# Side-chain swaps in an antibody Fv directed at a DUF433 protein

The target was a DUF433 domain-containing protein from an Ignavibacteria bacterium, possibly one domain of the full protein.

Target sequence: MSKVINIDPEIMSGAPVFAGSRVTIKTFFDYLEQGHSIEDFLEGFPSVSREQVLNLLDLARQTLTCKEKLSMIYEDIVR

Starting Fv: VH: QVQLQQSGPGLVKPSQTLSLTCTVAGGSISSSGYFWSWIRQPAGKGLEWIGRISYSGRTHYNPSLKSRVTISVDTSKNQFSLRLSSVTAEDTAVYYCARGEIHTGDTQGVLDVWGKGTTVTVSS VL: AIRMTQSPSSLSASVGDRVTITCQASQDIEDMVNWYQQKPGKAPKLLIYVASNLHTGVPSRFSGSGFGTDFTFTISSLQPEDIATYYCQQSYLLPLTFGQGTKLEIK

Predicted starting complex, target first:
């Protein structure tokens, strides 16, 4: 599996980006939250591949649907 | 270097469809990495983005125009066009076509080449 | 849609002055702001892209900076040919939006 997320203080002030790009993970979610498609995002950010987006979504799914992983990052979890 | 040559009528009657064409010279409209955009400017006012069509054929329109807009491409003529239906006096403006370069900084296109503009008056 | 608010709306300055124009986005757009110059009766012309990059052929007296919501455009030493209206524009989200413009005049 290719590296999906990169964190480098020299890129976007250390904000998480898609690996091999300067496109932040925040940007992708902003597109989805505005009702834009993955295709709309990829068309405007060609340094990001569709595979990277799908791998990102898979990471999010694994974390958000796993009790143990979610509880490590989200203090408001109902116990 | 790429130039954009605009054509179309300068006078349109209310309720009719405004139709403008932009011809790409010195490059191909099918080249990857570009958006082909329309922008308008009422006299003495600011710029309003109308919409664009990408090299892949995908379109995006400003919601403010209430789906009155159609942007299309004719690759055989190396042209893209704007149709704005049901015009009113409020659509009177200078209309610009512009090229957006996608690869410049991974953005939604930097408008790096502009047509000279077409003054369109909507009047009885 | 992302609103872009420019300040000031108009500005008078003398040849040789340092001129500063600001632009504020209604949400975080990272560095995805572009700056255009429009001379009377002409189409806009790209000067600065992605906050700080000079477009090909643009004189080095023009510069830009900023990240997030607050952006600055500067002319280090104003020249007579710089009489124009200047626009910021965000290219972060669709629809693309412009600031309302800053009219620059020479005193």
């Amino acid at each position: 599996m290719s590296k999906v997320i990169n964190i480098d203080p020299e890129i976007m002030s250390g904000a998480p980006v898609f690996a091999g790009s300067r496109v932040t993970i925040k940007t992708f979610f902003d597109y989805l939250e505005q009702g834009h498609s993955i295709e709309d995002f990829l068309e405007g950010f060609p340094s990001v591949s569709r595979e990277q987006v799908l791998n990102l979504l898979d990471l999010a799914r694994q974390t958000l649907t796993c009790k143990e992983k979610l509880s490590m990052i989200y203090e408001d979890i109902v116990r | 270097q790429v130039q954009l040559q605009q054509s179309g009528p300068g006078l349109v009657k209310p309720s009719q469809t405004l139709s403008l064409t932009c011809t790409v010279a010195g490059g191909s409209i099918s080249s990857s990495g570009y958006f082909w955009s329309w922008i308008r400017q009422p006299a003495g006012k600011g710029l309003e983005w109308i919409g664009r069509i990408s090299y892949s054929g995908r379109t995006h329109y400003n919601p403010s125009l209430k789906s009155r807009v159609t942007i299309s491409v004719d690759t055989s003529k190396n042209q893209f066009s704007l149709r704005l239906s049901s015009v009113t006096a409020e659509d009177t403006a200078v209309y610009y076509c512009a090229r957006g370069e996608i690869h410049t900084g991974d953005t939604q296109g930097v408008l790096d080449v502009w047509g000279k503009g077409t003054t369109v008056t909507v009047s009885s | 849609a992302i609103r872009m608010t420019q300040s000031p709306s108009s500005l008078s300055a003398s040849v040789g002055d340092r001129v500063t124009i600001t632009c504020q986005a209604s949400q975080d757009i990272e560095d995805m702001v572009n700056w255009y110059q429009q001379k009377p009766g002409k189409a806009p012309k790209l000067l600065i892209y992605v906050a700080s990059n000079l477009h090909t052929g643009v004189p080095s007296r023009f510069s830009g900076s900023g990240f997030g919501t607050d952006f600055t455009f500067t002319i280090s030493s104003l020249q007579p040919e710089d009489i124009a209206t200047y626009y910021c524009q965000q290219s972060y989200l669709l629809p693309l939006t412009f600031g309302q413009g800053t009219k620059l005049e020479i005193k």

The site comprised helical residues from K26 to Q34 and from E39 to G44, together with loop residues including M12, R22, H36 and F45 to S47. Target residues carry no prefix, while H: and L: mark the binder's heavy and light chains, each numbered sequentially rather than by an antibody scheme. All structures and binding effects were computed and would need experimental confirmation.

## L:D28L

Introduced into the starting Fv, L:D28L produced a predicted loss in binding. The CDR-L1 aspartate had rested against K26, whereas leucine only grazed it, and the hydrogen bond from L:Y92 to K26 disappeared. An acidic neighbour probably suited the lysine better. The starting Fv remained the working design, the best so far and the basis for the next swaps.

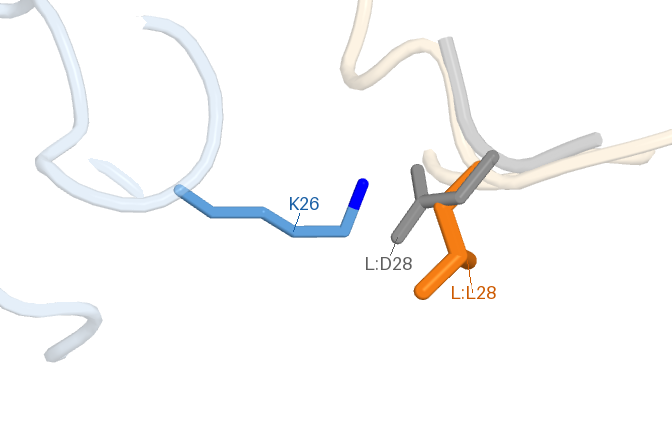
L:D28L beside K26, with the old side chain in gray, the new one in orange and the target in blue. Throughout, dashed lines are the polar contacts of just the one model drawn; the text goes by what most predictions agree on, which may be fewer bonds.

## H:T59A, H:I102V and H:Q108T

Binding was evaluated for H:T59A, H:I102V and H:Q108T, which together were predicted to help. In CDR-H3, H:T108 gave up the glutamine's contacts with Y31 to lie against G44 and F45 and hydrogen-bond to the G44 backbone. H:V102 kept P46 but released G44, and position H:59 in CDR-H2 made no steady contact with either side chain.

Elsewhere, H:F35 reached G44, H:D106 exchanged F45 for packing against R22 and a hydrogen bond to its backbone, and L:Y92 lost its bond to T27. A short polar threonine may have suited the accessible backbone at G44, although no swap was isolated. All three entered the working design.

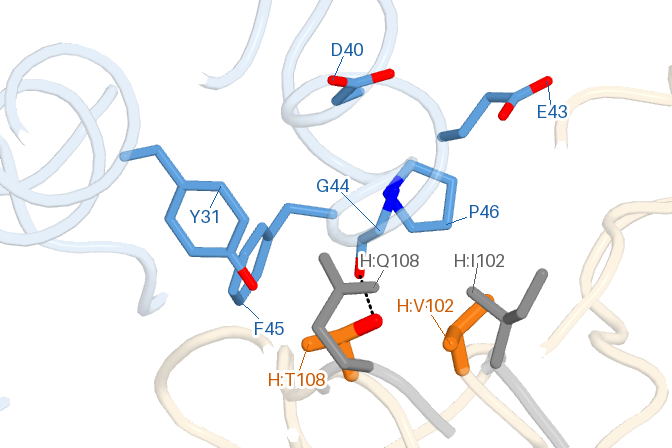
H:Q108T and H:I102V with Y31, G44, F45 and P46.

## H:F35Y, H:S56N and L:L94N

Against the working design, H:F35Y, H:S56N and L:L94N were predicted to make a poorer binder. H:Y35 in CDR-H1 gained a hydrogen bond to E43 but left G44, while H:N56 in CDR-H2 kept a bond to E43. In CDR-L3, L:N94 traded packing on H36 for a backbone bond to Q34. H:Y55 reached E43, but H:R58, H:H60 and H:D106 also shed contacts, so the new polar interactions may not have repaid the lost packing.

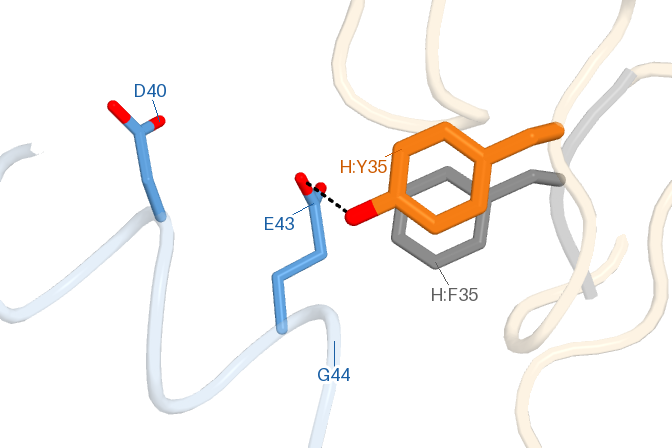
H:F35Y with D40, E43 and G44.

## H:V102H

With H:V102H, the Fv was likely a poorer binder than the working design, according to the prediction. Histidine retained P46, added packing on G44 and bonded to its backbone. However, L:M32 left F45 and L:Y92 lost its backbone bond to Y31, suggesting that the larger ring was accommodated at the light chain's expense.

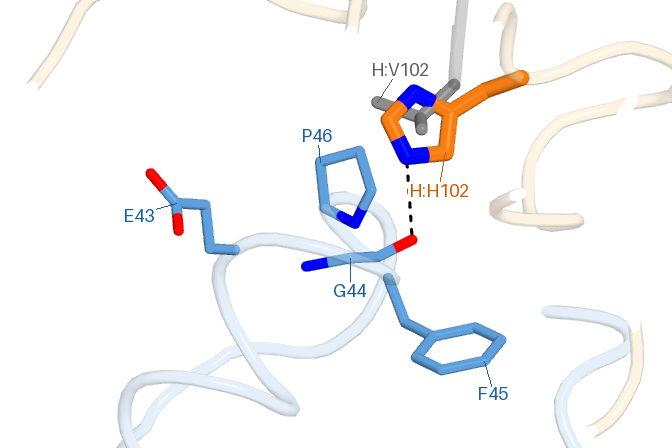
H:V102H with E43, G44, F45 and P46.

## H:H60N, H:T108Q and L:L93G

H:H60N, H:T108Q and L:L93G seemed to diminish predicted affinity sharply. Previously, H:H60 had hydrogen-bonded to D40, H:T108 had held G44 and F45, and L:L93 had nestled against D30, Y31 and Q34. The variant could not be placed reliably on the target, so its contacts were unknown, and the loss could not be assigned to one swap.

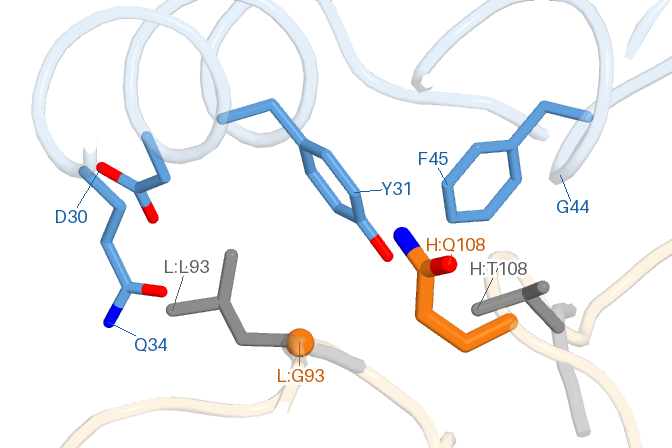
H:T108Q and L:L93G, overlaid on the earlier pose, with D30, Y31, Q34, G44 and F45.

## L:L94I

The modelled interface after L:L94I was plausibly more stable. Isoleucine preserved the leucine's packing against H36 and added a backbone hydrogen bond to it. Branching closer to the main chain may have settled CDR-L3 into a suitable conformation while keeping a nonpolar surface against the histidine. The swap joined the working design.

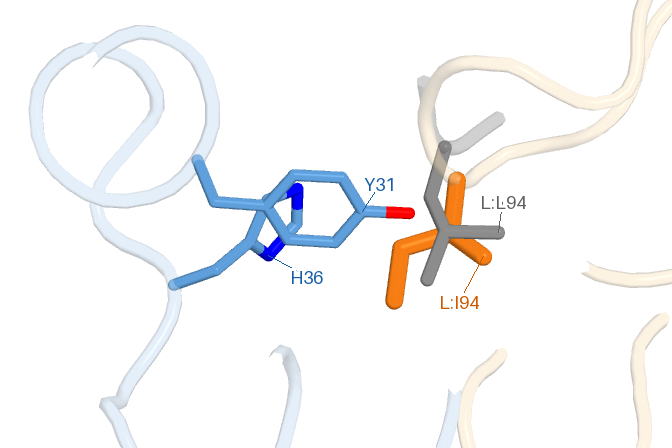
L:L94I with Y31 and H36.

## H:T107D, H:T108M and L:L93W

Introduced into the working design, H:T107D, H:T108M and L:L93W produced a large predicted loss in binding. H:T107 had only brushed G44 and F45, whereas H:T108 had sat against them and L:L93 against the helix around Y31. No dependable arrangement of the new complex emerged. Added charge or added bulk could each have been responsible.

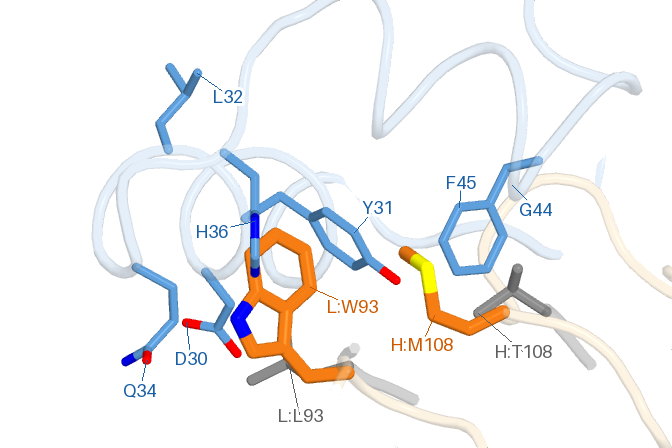
L:L93W and H:T108M, overlaid on the earlier pose, with D30, Y31, Q34, G44 and F45.

## H:Y55S

Binding was evaluated for H:Y55S, which was predicted neither to help nor to hurt. Neither residue at this CDR-H2 position touched the target consistently, so the ring appeared dispensable. The working design kept its tyrosine.

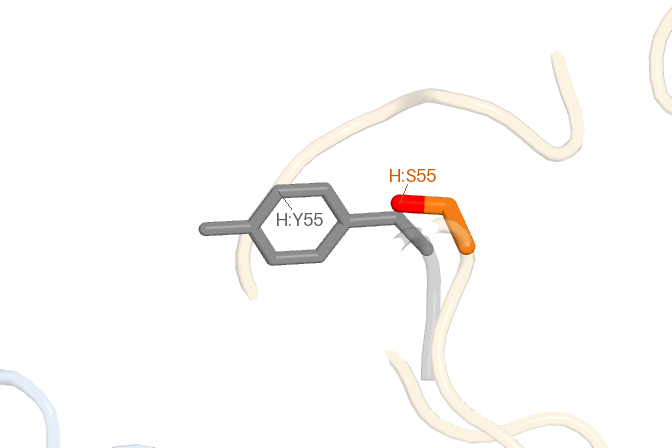
H:Y55S, with no target residue near enough to be drawn.

## H:G105D

Against the working design, H:G105D was predicted to leave the Fv a poorer binder. The glycine's backbone bond to R22 gave way to a bond between the new aspartate and S47. Neighbouring H:D106 gained a salt bridge with R22 but lost its hydrogen bonds to S47 and the R22 backbone. The adjacent carboxylates may have competed for S47, unsettling this part of CDR-H3.

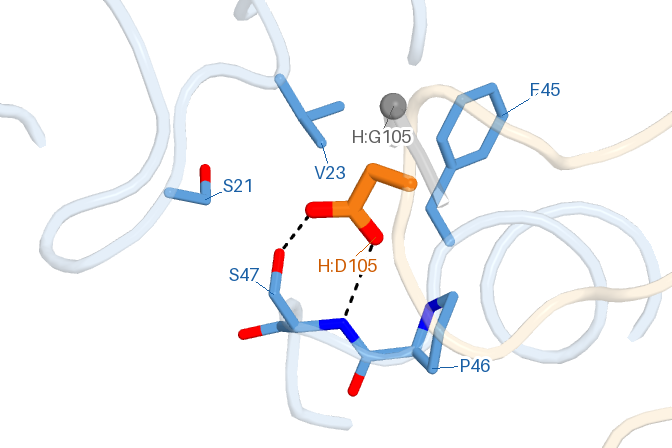
H:G105D, with the old binder overlaid on the new pose, beside S21, V23 and S47.

## H:F35Y, H:D106S and L:L93G

With H:F35Y, H:D106S and L:L93G, the Fv was expected to bind far more poorly than the working design. The swaps altered the ring on E43 and G44, removed the carboxylate lying among R22, V23 and S47, and stripped away the leucine on Y31. The resulting pose was too uncertain to show what replaced those contacts.

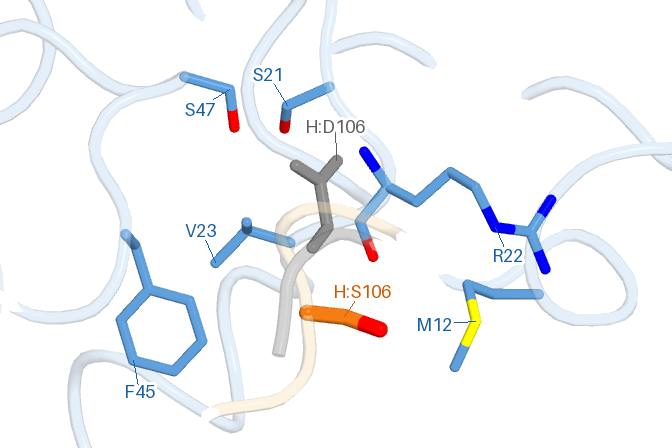
H:D106S with S21, R22, V23 and S47.

## L:S91D

L:S91D seemed to diminish computed affinity severely. Neither serine nor aspartate made steady contact from this CDR-L3 position, yet adjacent L:Y92 lost its backbone bond to Y31 and H:D106 lost its hold on R22, although H:V102 reached G44. The effect was presumably indirect, perhaps arising from a poorly accommodated charge behind the contacting loops.

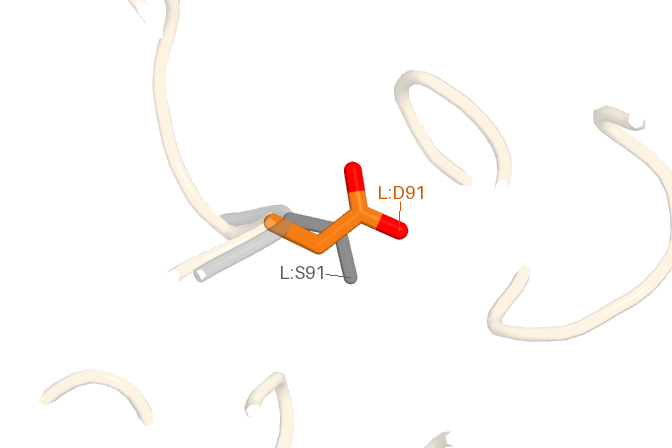
L:S91D, with no target residue within drawing distance.

## H:F35L, H:T108Q and L:V33L

The modelled interface after H:F35L, H:T108Q and L:V33L was plausibly less stable. H:L35 kept E43 but no longer reached G44. H:Q108 still lay against G44 and F45, but bonded to Y31 instead of the G44 backbone, and position L:33 in CDR-L1 remained without steady contact. H:S56 lost its bond to E43, while H:R58 gained packing on E39. A looser grip around G44 was one possible cause.

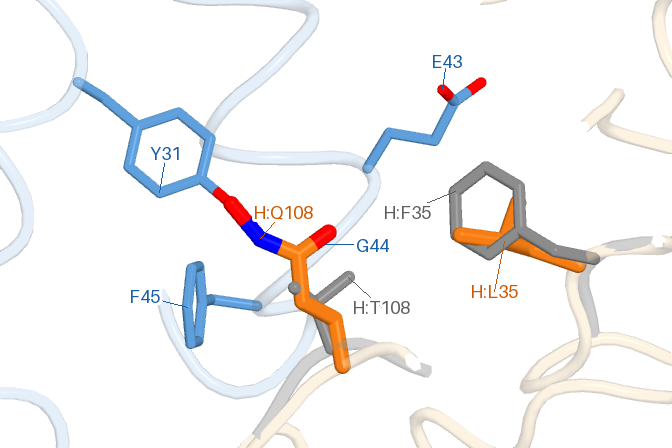
H:T108Q and H:F35L with Y31, E43, G44 and F45.

## H:V102L, H:T108I and L:D28Y

Introduced together, H:V102L, H:T108I and L:D28Y produced a steep predicted loss in binding. H:L102 extended its packing to G44 and H:I108 to Y31, but isoleucine, lacking a hydroxyl, made no bond to the G44 backbone. L:Y28 touched K26 without the backbone bond that aspartate made in the working design. The backbone bonds linking H:D106 to R22 and L:Y92 to Y31 also vanished. Broader nonpolar contact apparently did not compensate.

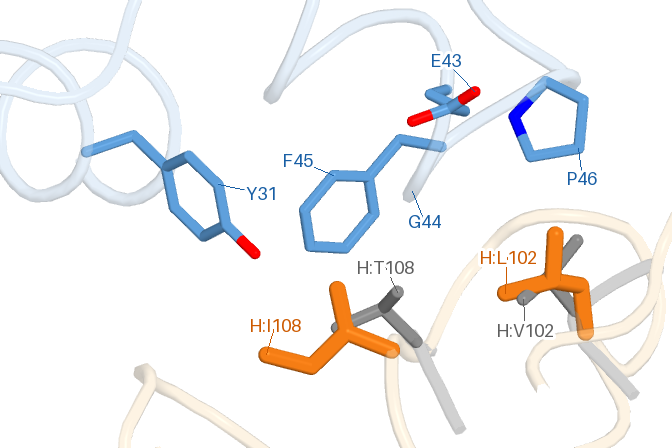
H:T108I and H:V102L with Y31, G44, F45 and P46.

## L:L93G

Binding was evaluated for L:L93G alone, which was predicted to hurt greatly. Without the leucine against D30, Y31 and Q34, the Fv found no reliable placement. Glycine both removes a nonpolar surface and loosens the backbone, and either could have mattered. This swap may have sufficed to explain the losses in the earlier designs containing it, leaving its companions' effects unresolved.

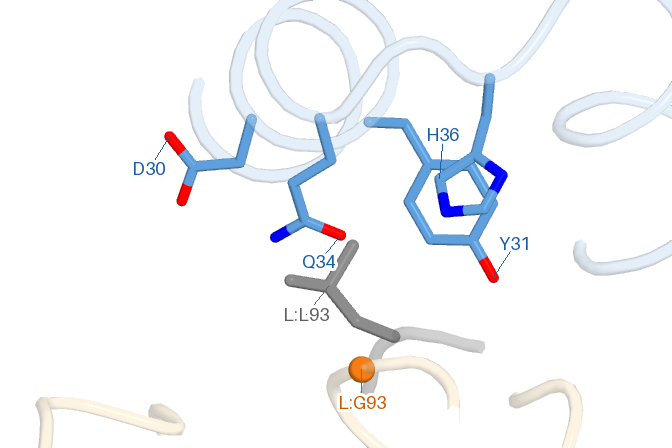
L:L93G with D30, Y31, Q34 and H36.

## H:V102G

Against the working design, H:V102G was predicted to make a much poorer binder. Valine had rested on P46, whereas glycine scarcely reached P46 or G44. Together with the histidine result and the designs containing isoleucine or leucine, this suggested that the proline ring was best met by a compact nonpolar side chain.

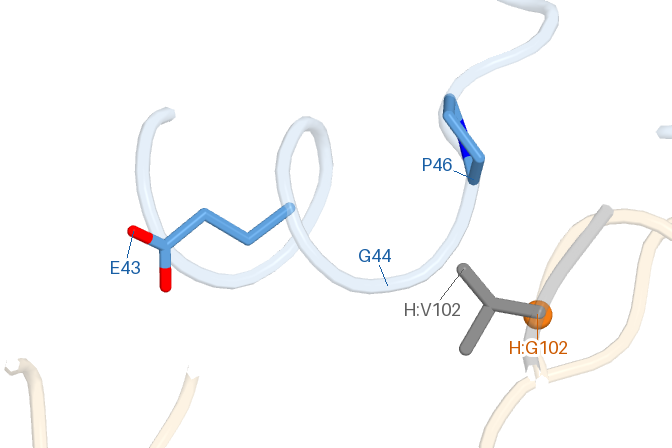
H:V102G with E43, G44 and P46.

## L:D31Q

With L:D31Q, the Fv was predicted to be, in all likelihood, a far poorer binder than the working design. The CDR-L1 aspartate had formed a salt bridge with R22, while neutral glutamine leaned against M12 instead. That contact was probably a poor substitute for pairing the arginine's charge.

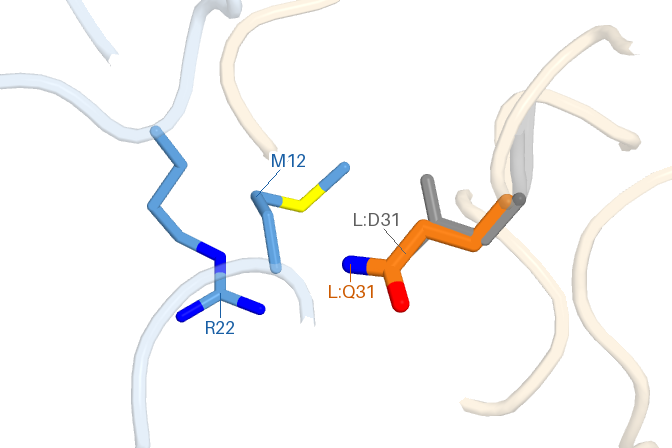
L:D31Q with M12 and R22.

## The design carrying H:T59A, H:I102V, H:Q108T and L:L94I

The best design overall carried these four swaps. It was predicted to bind far better than the starting Fv, although confidence in its modelled interface was only moderate.

Final Fv: VH: QVQLQQSGPGLVKPSQTLSLTCTVAGGSISSSGYFWSWIRQPAGKGLEWIGRISYSGRAHYNPSLKSRVTISVDTSKNQFSLRLSSVTAEDTAVYYCARGEVHTGDTTGVLDVWGKGTTVTVSS VL: AIRMTQSPSSLSASVGDRVTITCQASQDIEDMVNWYQQKPGKAPKLLIYVASNLHTGVPSRFSGSGFGTDFTFTISSLQPEDIATYYCQQSYLIPLTFGQGTKLEIK

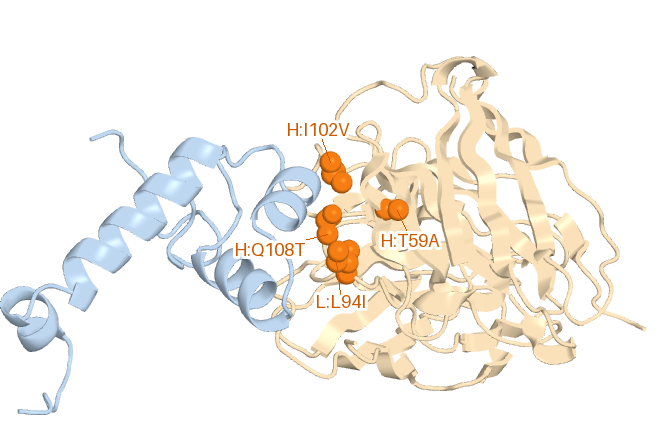
The final complex, with the target in pale blue, the binder in pale orange and the changed side chains as orange spheres.

## What the target asked of a binder

On the light chain, the predictions favored leucine at L:93 against D30, Y31 and Q34, isoleucine at L:94 against H36, and aspartates at L:31 and L:28 facing R22 and K26. On the heavy chain, they favored compact valine at H:102 on P46 and glycine at H:105. Threonine at H:108 and phenylalanine at H:35 around G44, and aspartate at H:106 between R22 and S47, belonged to the favored arrangement but were never varied alone. The same held for the polar and basic CDR-H2 residues H:S54, H:S56, H:R58 and H:H60, which met acidic D40 and E43.

The predictions disfavored glycine at L:93 or H:102, histidine at H:102, neutralizing the CDR-L1 aspartates, and adding acids at L:91 or H:105. Overall, they preferred closely fitting side chains that preserved the backbone hydrogen bonds at R22, Y31 and G44 to larger ones that merely touched more of the target.